# Editing a nanobody against the N-terminal domain of RimO

This site poses a mixed chemical problem: a binder has to cover hydrophobic side chains on neighbouring helices while accommodating the acidic residues around them, which are costly to strip of water. The target is the MTTase N-terminal domain of RimO, the ribosomal protein uS12 methylthiotransferase of Acidothermus cellulolyticus.

Target sequence: RTVRLIRLGCARNDVDAEELAARLVDAGWRLTEAPSADVTVVNTCGFIEAAKQESIDTLLEAADGSTRVVAVGCLAERYGAALADAMPEATILSFDDYPVIAQRLEDVLA

Starting nanobody: DVQLVESGGGLVQPGGSLRLSCVASGFVIFLYRMGWVRQAPGKGLEWVSEINLRGNTYYADSVKGRFAISRDNAKNTLYLQMNRLKPEDTAVYYCARGEYRGPYFPYAGQGTQVTVSS

All structures and binding outcomes here are computed, with no experimental measurements behind them. Numbering is sequential along each chain, not by an antibody scheme.

Initially, binder Phe30, Leu31 and Leu53 cover a patch including target Ile56, Leu60, Leu75, Tyr79 and Leu83. Binder Tyr100 lies along the target's Met87–Glu89 loop, and binder Arg101 forms salt bridges with target Asp64 and Glu89.

## Trial 1: V28W, L53M

With V28W and L53M, predicted affinity rises sharply, making this the running best. The partners are unchanged: binder Trp28 meets target Tyr79, while binder Met53 covers target Ile56 and Leu60 and keeps a backbone hydrogen bond to Gln53. A broader ring and a more flexible chain may fit these surfaces better.

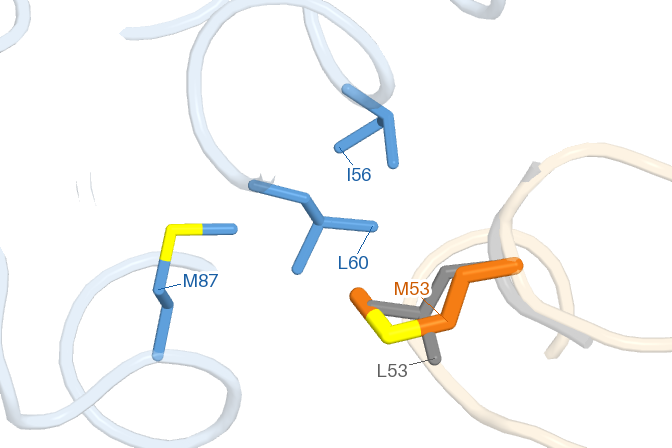
L53M beside target Ile56, Leu60 and Met87, with the old side chain gray, the new orange and target residues blue. Dashes in these pictures mark polar contacts in a single prediction; only those that persist from model to model count as bonds in the text.

## Trial 2: R54G, Y100R

R54G with Y100R ranks far worse. Glycine largely abandons target Gln53, Asp57 and Leu60. Binder Arg100 pairs with target Glu89, but the tyrosine's loop packing and binder Arg101's bridge to that glutamate disappear, so the arginines may be competing.

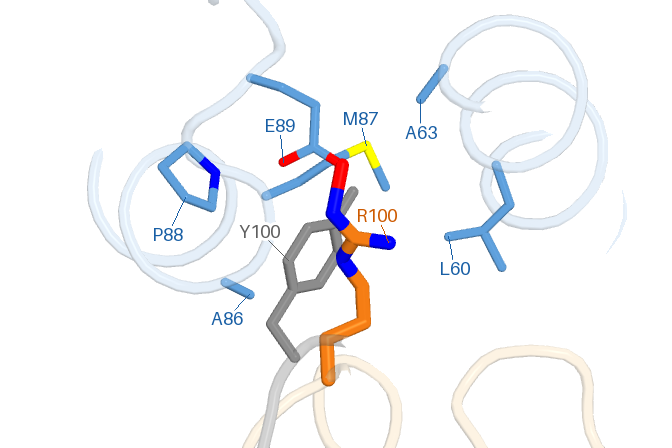
Y100R near target Met87, Pro88 and Glu89.

## Trial 3: F30Y, Y32W, R54N, Y100H

Combining F30Y, Y32W, R54N and Y100H lowers predicted affinity greatly. The binder cannot be placed reliably, so its new contacts are unknown. One possible cost is a hydroxyl where binder Phe30 meets target Ile56 and Leu75.

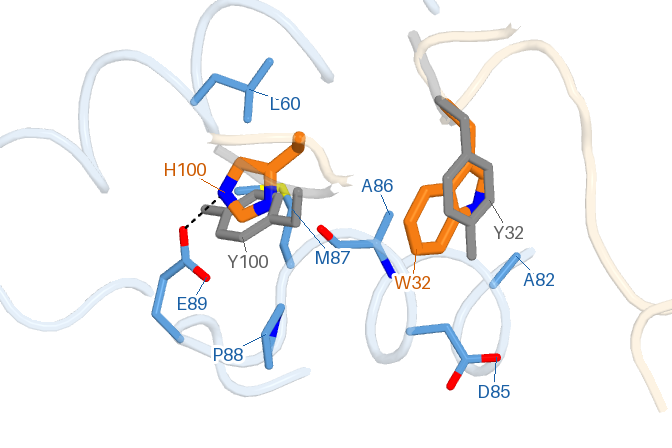
Y100H and Y32W around target Asp85, Ala86 and Glu89.

## Trial 4: Y32R, M53D

Y32R plus M53D is predicted to bind much more weakly. No dependable pose emerges, but replacing binder Met53 with a carboxylate beside hydrophobic target Ile56 and Leu60 is plausibly expensive.

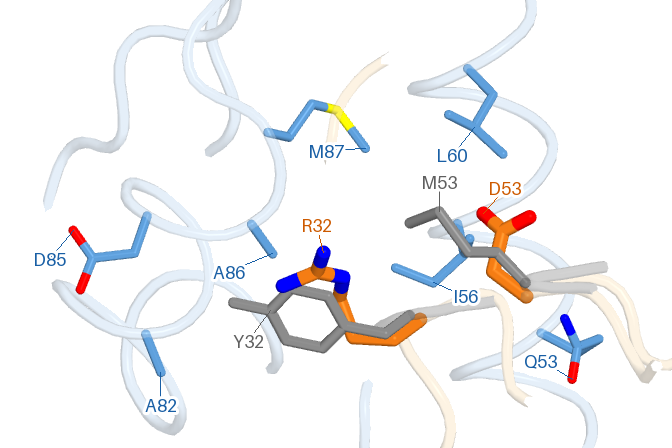
M53D and Y32R laid onto the earlier pose, near target Ile56, Leu60 and Asp85.

## Trial 5: L31I, Y32E, R54N, R101Q

Predicted affinity falls steeply with L31I, Y32E, R54N and R101Q. The geometry is uncertain, though removing arginines and adding glutamate probably suits this acidic surface poorly.

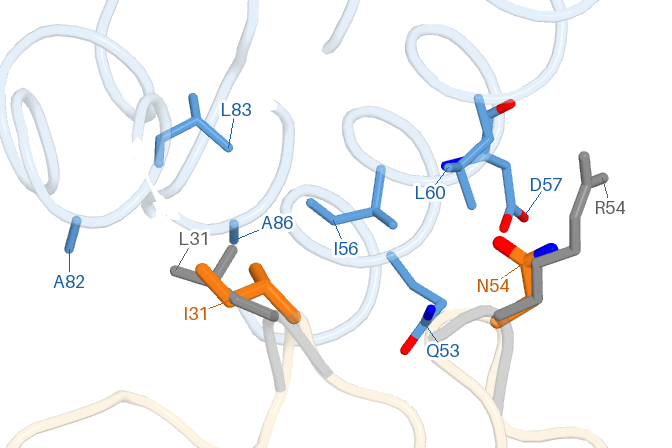
L31I and R54N laid onto the earlier pose, near target Asp57, Leu60 and Leu83.

## Trial 6: W28V, F30M

W28V and F30M together rank much worse. Binder Val28 still touches target Tyr79, but binder Met30 keeps only target Lys52 and Ile56, losing Leu75 and Tyr79. The phenyl ring seems better shaped to span these helices, though shrinking Trp28 may also hurt.

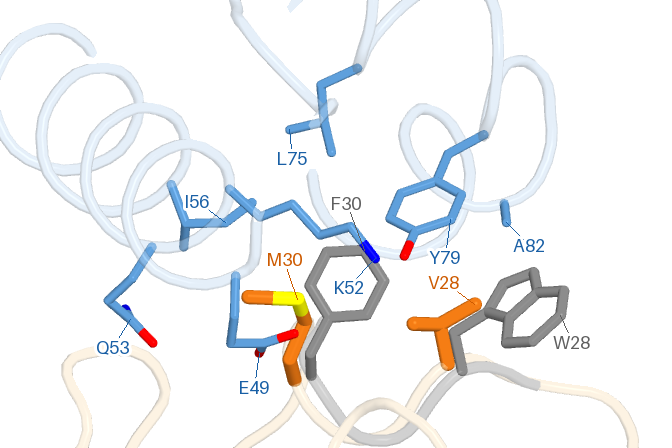
F30M and W28V beside target Ile56, Leu75 and Tyr79.

## Trial 7: W28V, I29V, G55R, Y100R

The W28V, I29V, G55R and Y100R variant is predicted to bind far more weakly. Binder Arg55 gains a hydrogen bond to target Gln53. However, binder Arg100 only grazes target Ala86, and binder Arg101 loses its bridge to target Glu89. These losses and the smaller Val28 probably outweigh the gain.

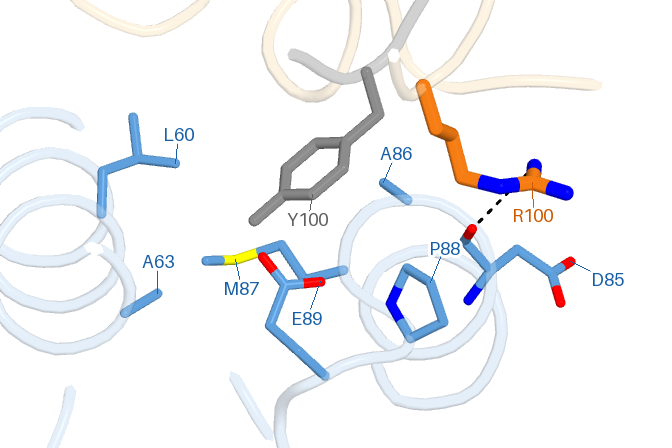
Y100R beside target Ala86, Met87 and Glu89.

## Trial 8: W28P, G102S

Predicted affinity falls with W28P and G102S. Binder Pro28 reaches target Tyr79 and Ala82, while Ser102 makes no lasting contact. Among other shifts, binder Tyr100 trades target Met87 and Pro88 for Leu60, possibly loosening its hold on the loop.

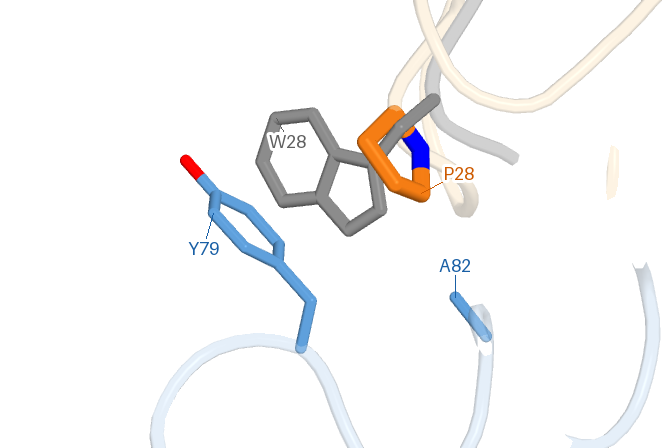
W28P with target Tyr79 and Ala82.

## Trial 9: L31E, Y100W

L31E with Y100W ranks far worse. Without a trustworthy pose the cause is conjecture: glutamate brings charge toward target Ala82, Leu83 and Ala86, and tryptophan may not reproduce the tyrosine's hydrogen bond to target Glu89.

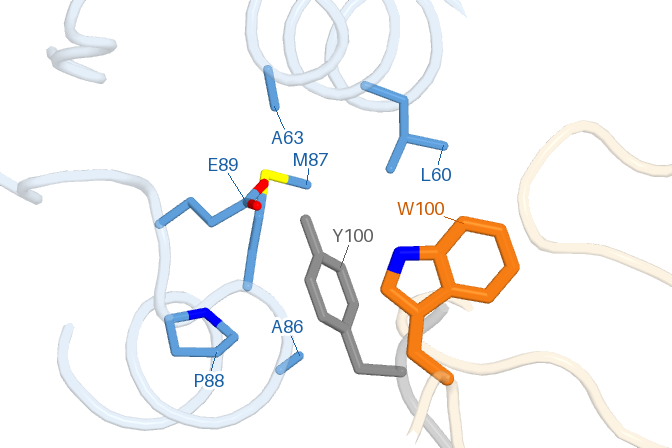
Y100W laid onto the earlier pose, near target Met87, Pro88 and Glu89.

## Trial 10: Y32M, M53W

Y32M and M53W bring a large drop in predicted affinity. The binder's placement is unresolved, but tryptophan may be too bulky for the space binder Met53 occupies against target Ile56 and Leu60.

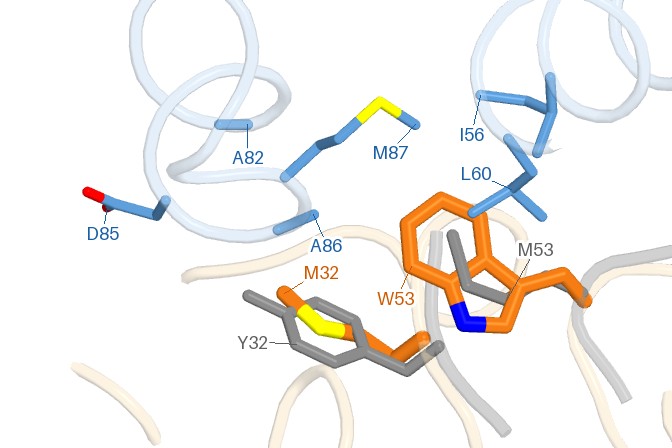
M53W and Y32M near target Ile56, Leu60 and Ala86.

## Trial 11: W28P, Y104E

W28P paired with Y104E ranks much worse. Binder Pro28 again touches target Tyr79 and Ala82, and binder Tyr32 gains hydrogen bonds, so contacts explain little. Binder Glu104 has no steady partner, but could repel the acidic target from a distance.

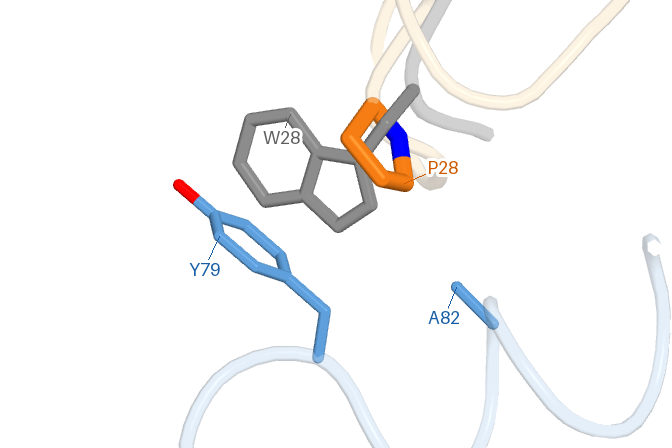
W28P beside target Tyr79 and Ala82.

## Trial 12: F30M, L31H, R54K, Y100H

Much weaker binding is predicted for F30M, L31H, R54K and Y100H. No reliable complex is modelled. Replacing binder Phe30, Leu31 and Tyr100 together may remove too much hydrophobic contact.

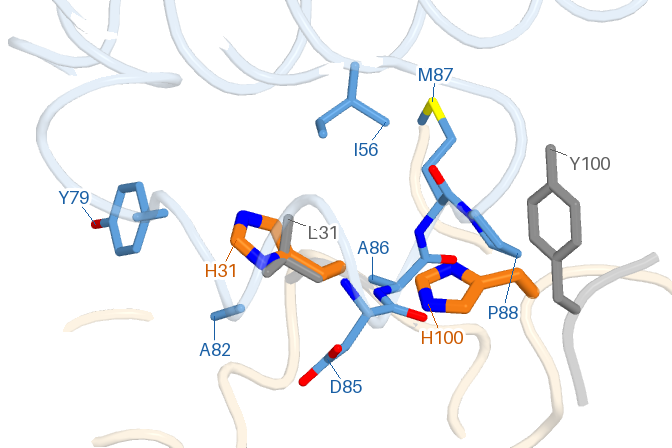
Y100H and L31H laid onto the earlier pose, near target Ala82, Ala86 and Met87.

## Trial 13: Y32W, G55L

Y32W and G55L leave predicted affinity about level, and the running best stays. Binder Trp32 adds contact with target Asp85, and binder Leu55 rests against target Gln53. Perhaps offsetting this, binder Arg71 loses its hydrogen bond to Gln53, and binder Leu31 leaves target Ala86.

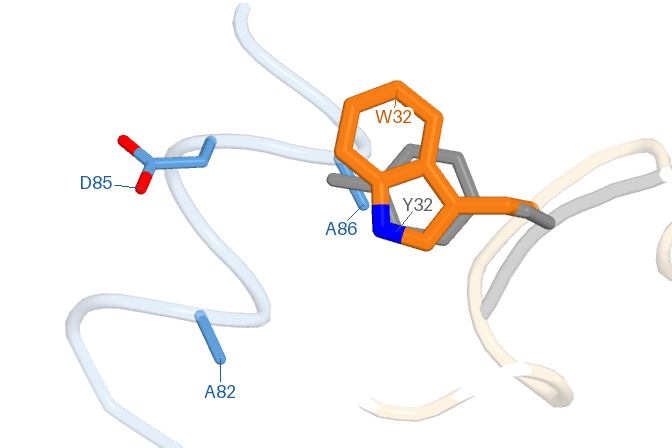
Y32W with target Ala82, Asp85 and Ala86.

## Trial 14: W28P, R33K, N56R, G102S

W28P, R33K, N56R and G102S together rank worse. Of these, only Pro28 touches the target steadily, and binder Tyr100 again leaves target Met87 and Pro88. The resemblance to trial 8 suggests that R33K and N56R change little.

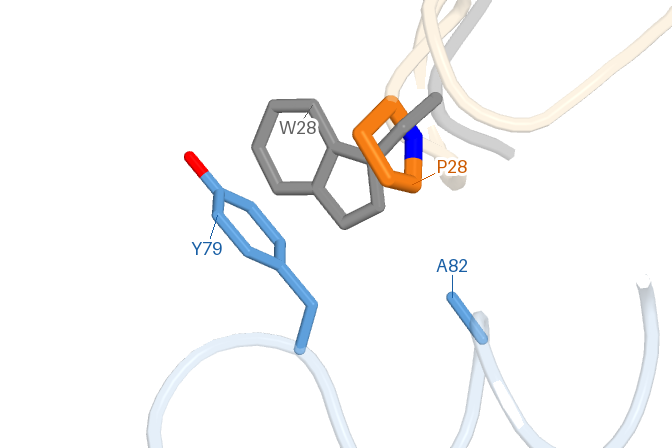
W28P near target Tyr79 and Ala82.

## Trial 15: R54K, Y100F

R54K with Y100F is predicted to bind more weakly. Both residues keep their packing partners, but the backbone hydrogen bond to target Gln53 and the tyrosine's bond to target Glu89 vanish. Even conservative edits can apparently cost useful polar contacts.

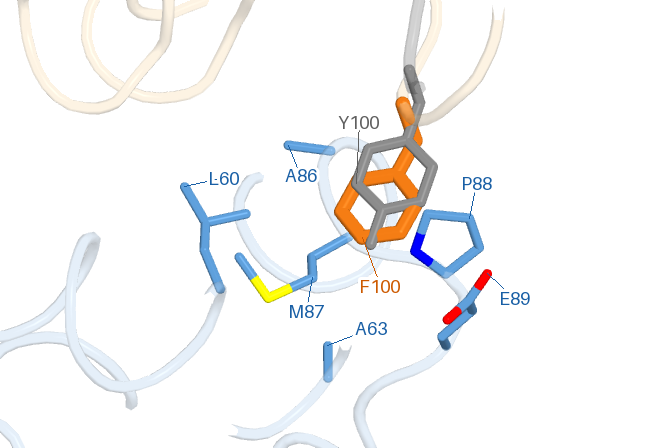
Y100F beside target Leu60, Met87, Pro88 and Glu89.

## Trial 16: I29V, G55L

Predicted affinity rises with I29V and G55L, and both join the running best. Binder Leu55 lies against target Gln53, which glycine hardly reached, and binder Arg101 gains packing with target Glu89. Val29 has no steady contact and could act through loop shape. Since G55L also appears in the neutral trial 13, the gain belongs to the pair.

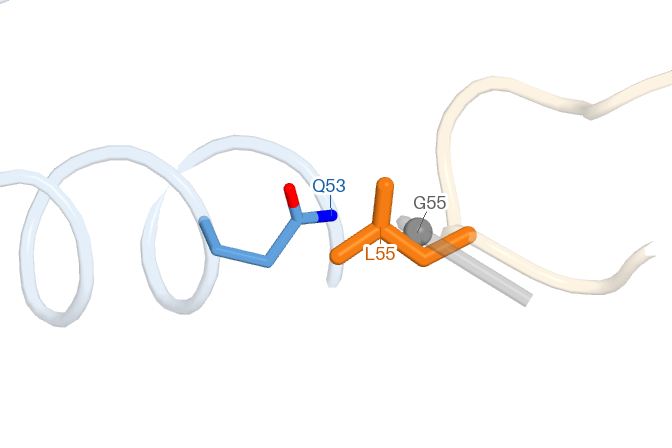
G55L beside target Gln53.

## Trial 17: Y32K, T57I, Y100R, R101K

The Y32K, T57I, Y100R and R101K variant is predicted to bind more tightly and becomes the running best. Binder Lys32 forms a salt bridge with target Asp85, although binder Glu99 now sits near that same acid. Binder Arg100 lies against target Leu60 and Met87, hydrogen-bonds to the Ala86 backbone and pairs with Glu89. Binder Lys101 only brushes that glutamate, and Ile57 has no steady partner.

Y100R accompanied large losses while Arg101 was present. Lysine there may free Arg100 to take over the loop, but no variant isolates this.

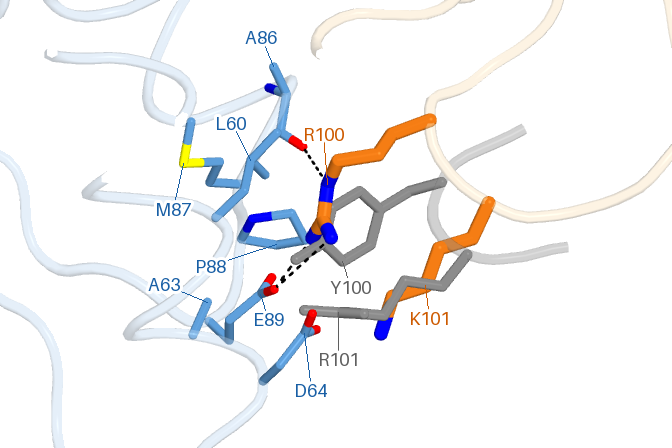
Y100R and R101K near target Leu60, Asp64, Met87 and Glu89.

## Trial 18: F30V, L31F

F30V with L31F ranks far worse. Binder Val30 loses target Leu75 and Tyr79 and scarcely reaches Lys52 or Ile56. Binder Phe31 adds target Ile56 and Tyr79, but moving the ring along by one position appears not to compensate.

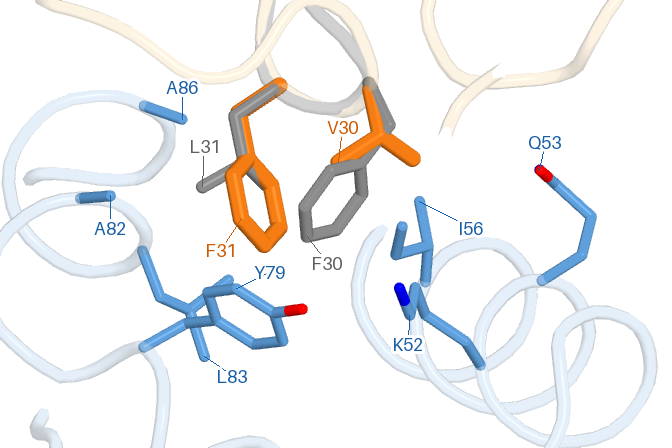
L31F and F30V beside target Lys52, Ile56, Tyr79 and Leu83.

## Trial 19: F30L, L31Y

Predicted affinity falls sharply with F30L and L31Y. The pose is too uncertain to read, though losing binder Phe30 while enlarging its neighbour may again spoil the fit.

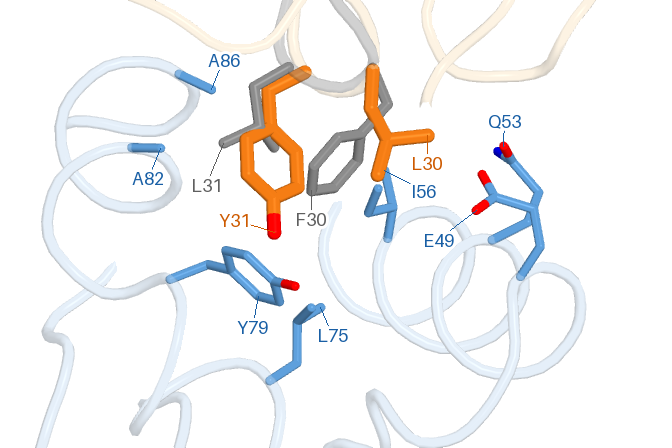
L31Y and F30L near target Ile56, Leu75 and Tyr79.

## The final design and what this target wants

The overall best comes from trial 17 and carries V28W, I29V, Y32K, L53M, G55L, T57I, Y100R and R101K. It ranks far better than the start, with moderate confidence in its predicted interface.

Final sequence: DVQLVESGGGLVQPGGSLRLSCVASGFWVFLKRMGWVRQAPGKGLEWVSEINMRLNIYYADSVKGRFAISRDNAKNTLYLQMNRLKPEDTAVYYCARGERKGPYFPYAGQGTQVTVSS

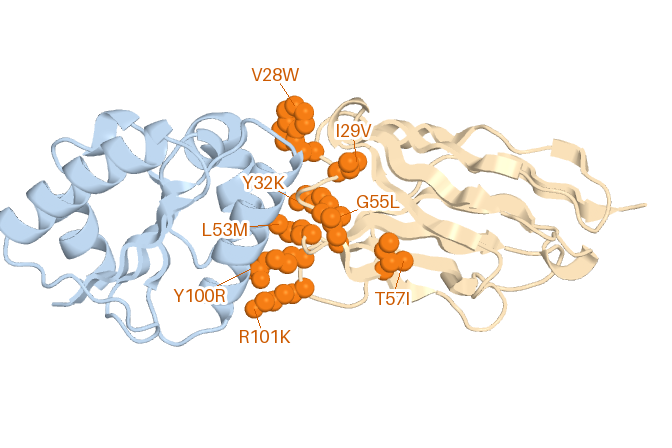
The final complex, with the target pale blue, the binder pale orange and side chains that differ from the start as orange spheres.

The predictions favor a hydrophobic centre: binder Trp28 against target Tyr79, binder Phe30 spanning target Ile56, Leu75 and Tyr79, binder Leu31 on target Ala82 and Leu83, and binder Met53 over target Ile56 and Leu60. At the rim, they favor binder Leu55 beside target Gln53 and long basic side chains: Lys32 for target Asp85, Arg54 along target Leu60 and Glu61, and Arg100, accompanied by Lys101, for target Glu89.

They disfavor variants that replace binder Phe30, Leu31 or Arg54, shrink Trp28, put tryptophan at 53, add acidic residues or carry arginine at both 100 and 101. Because every trial combines edits, these preferences for single positions remain inferences.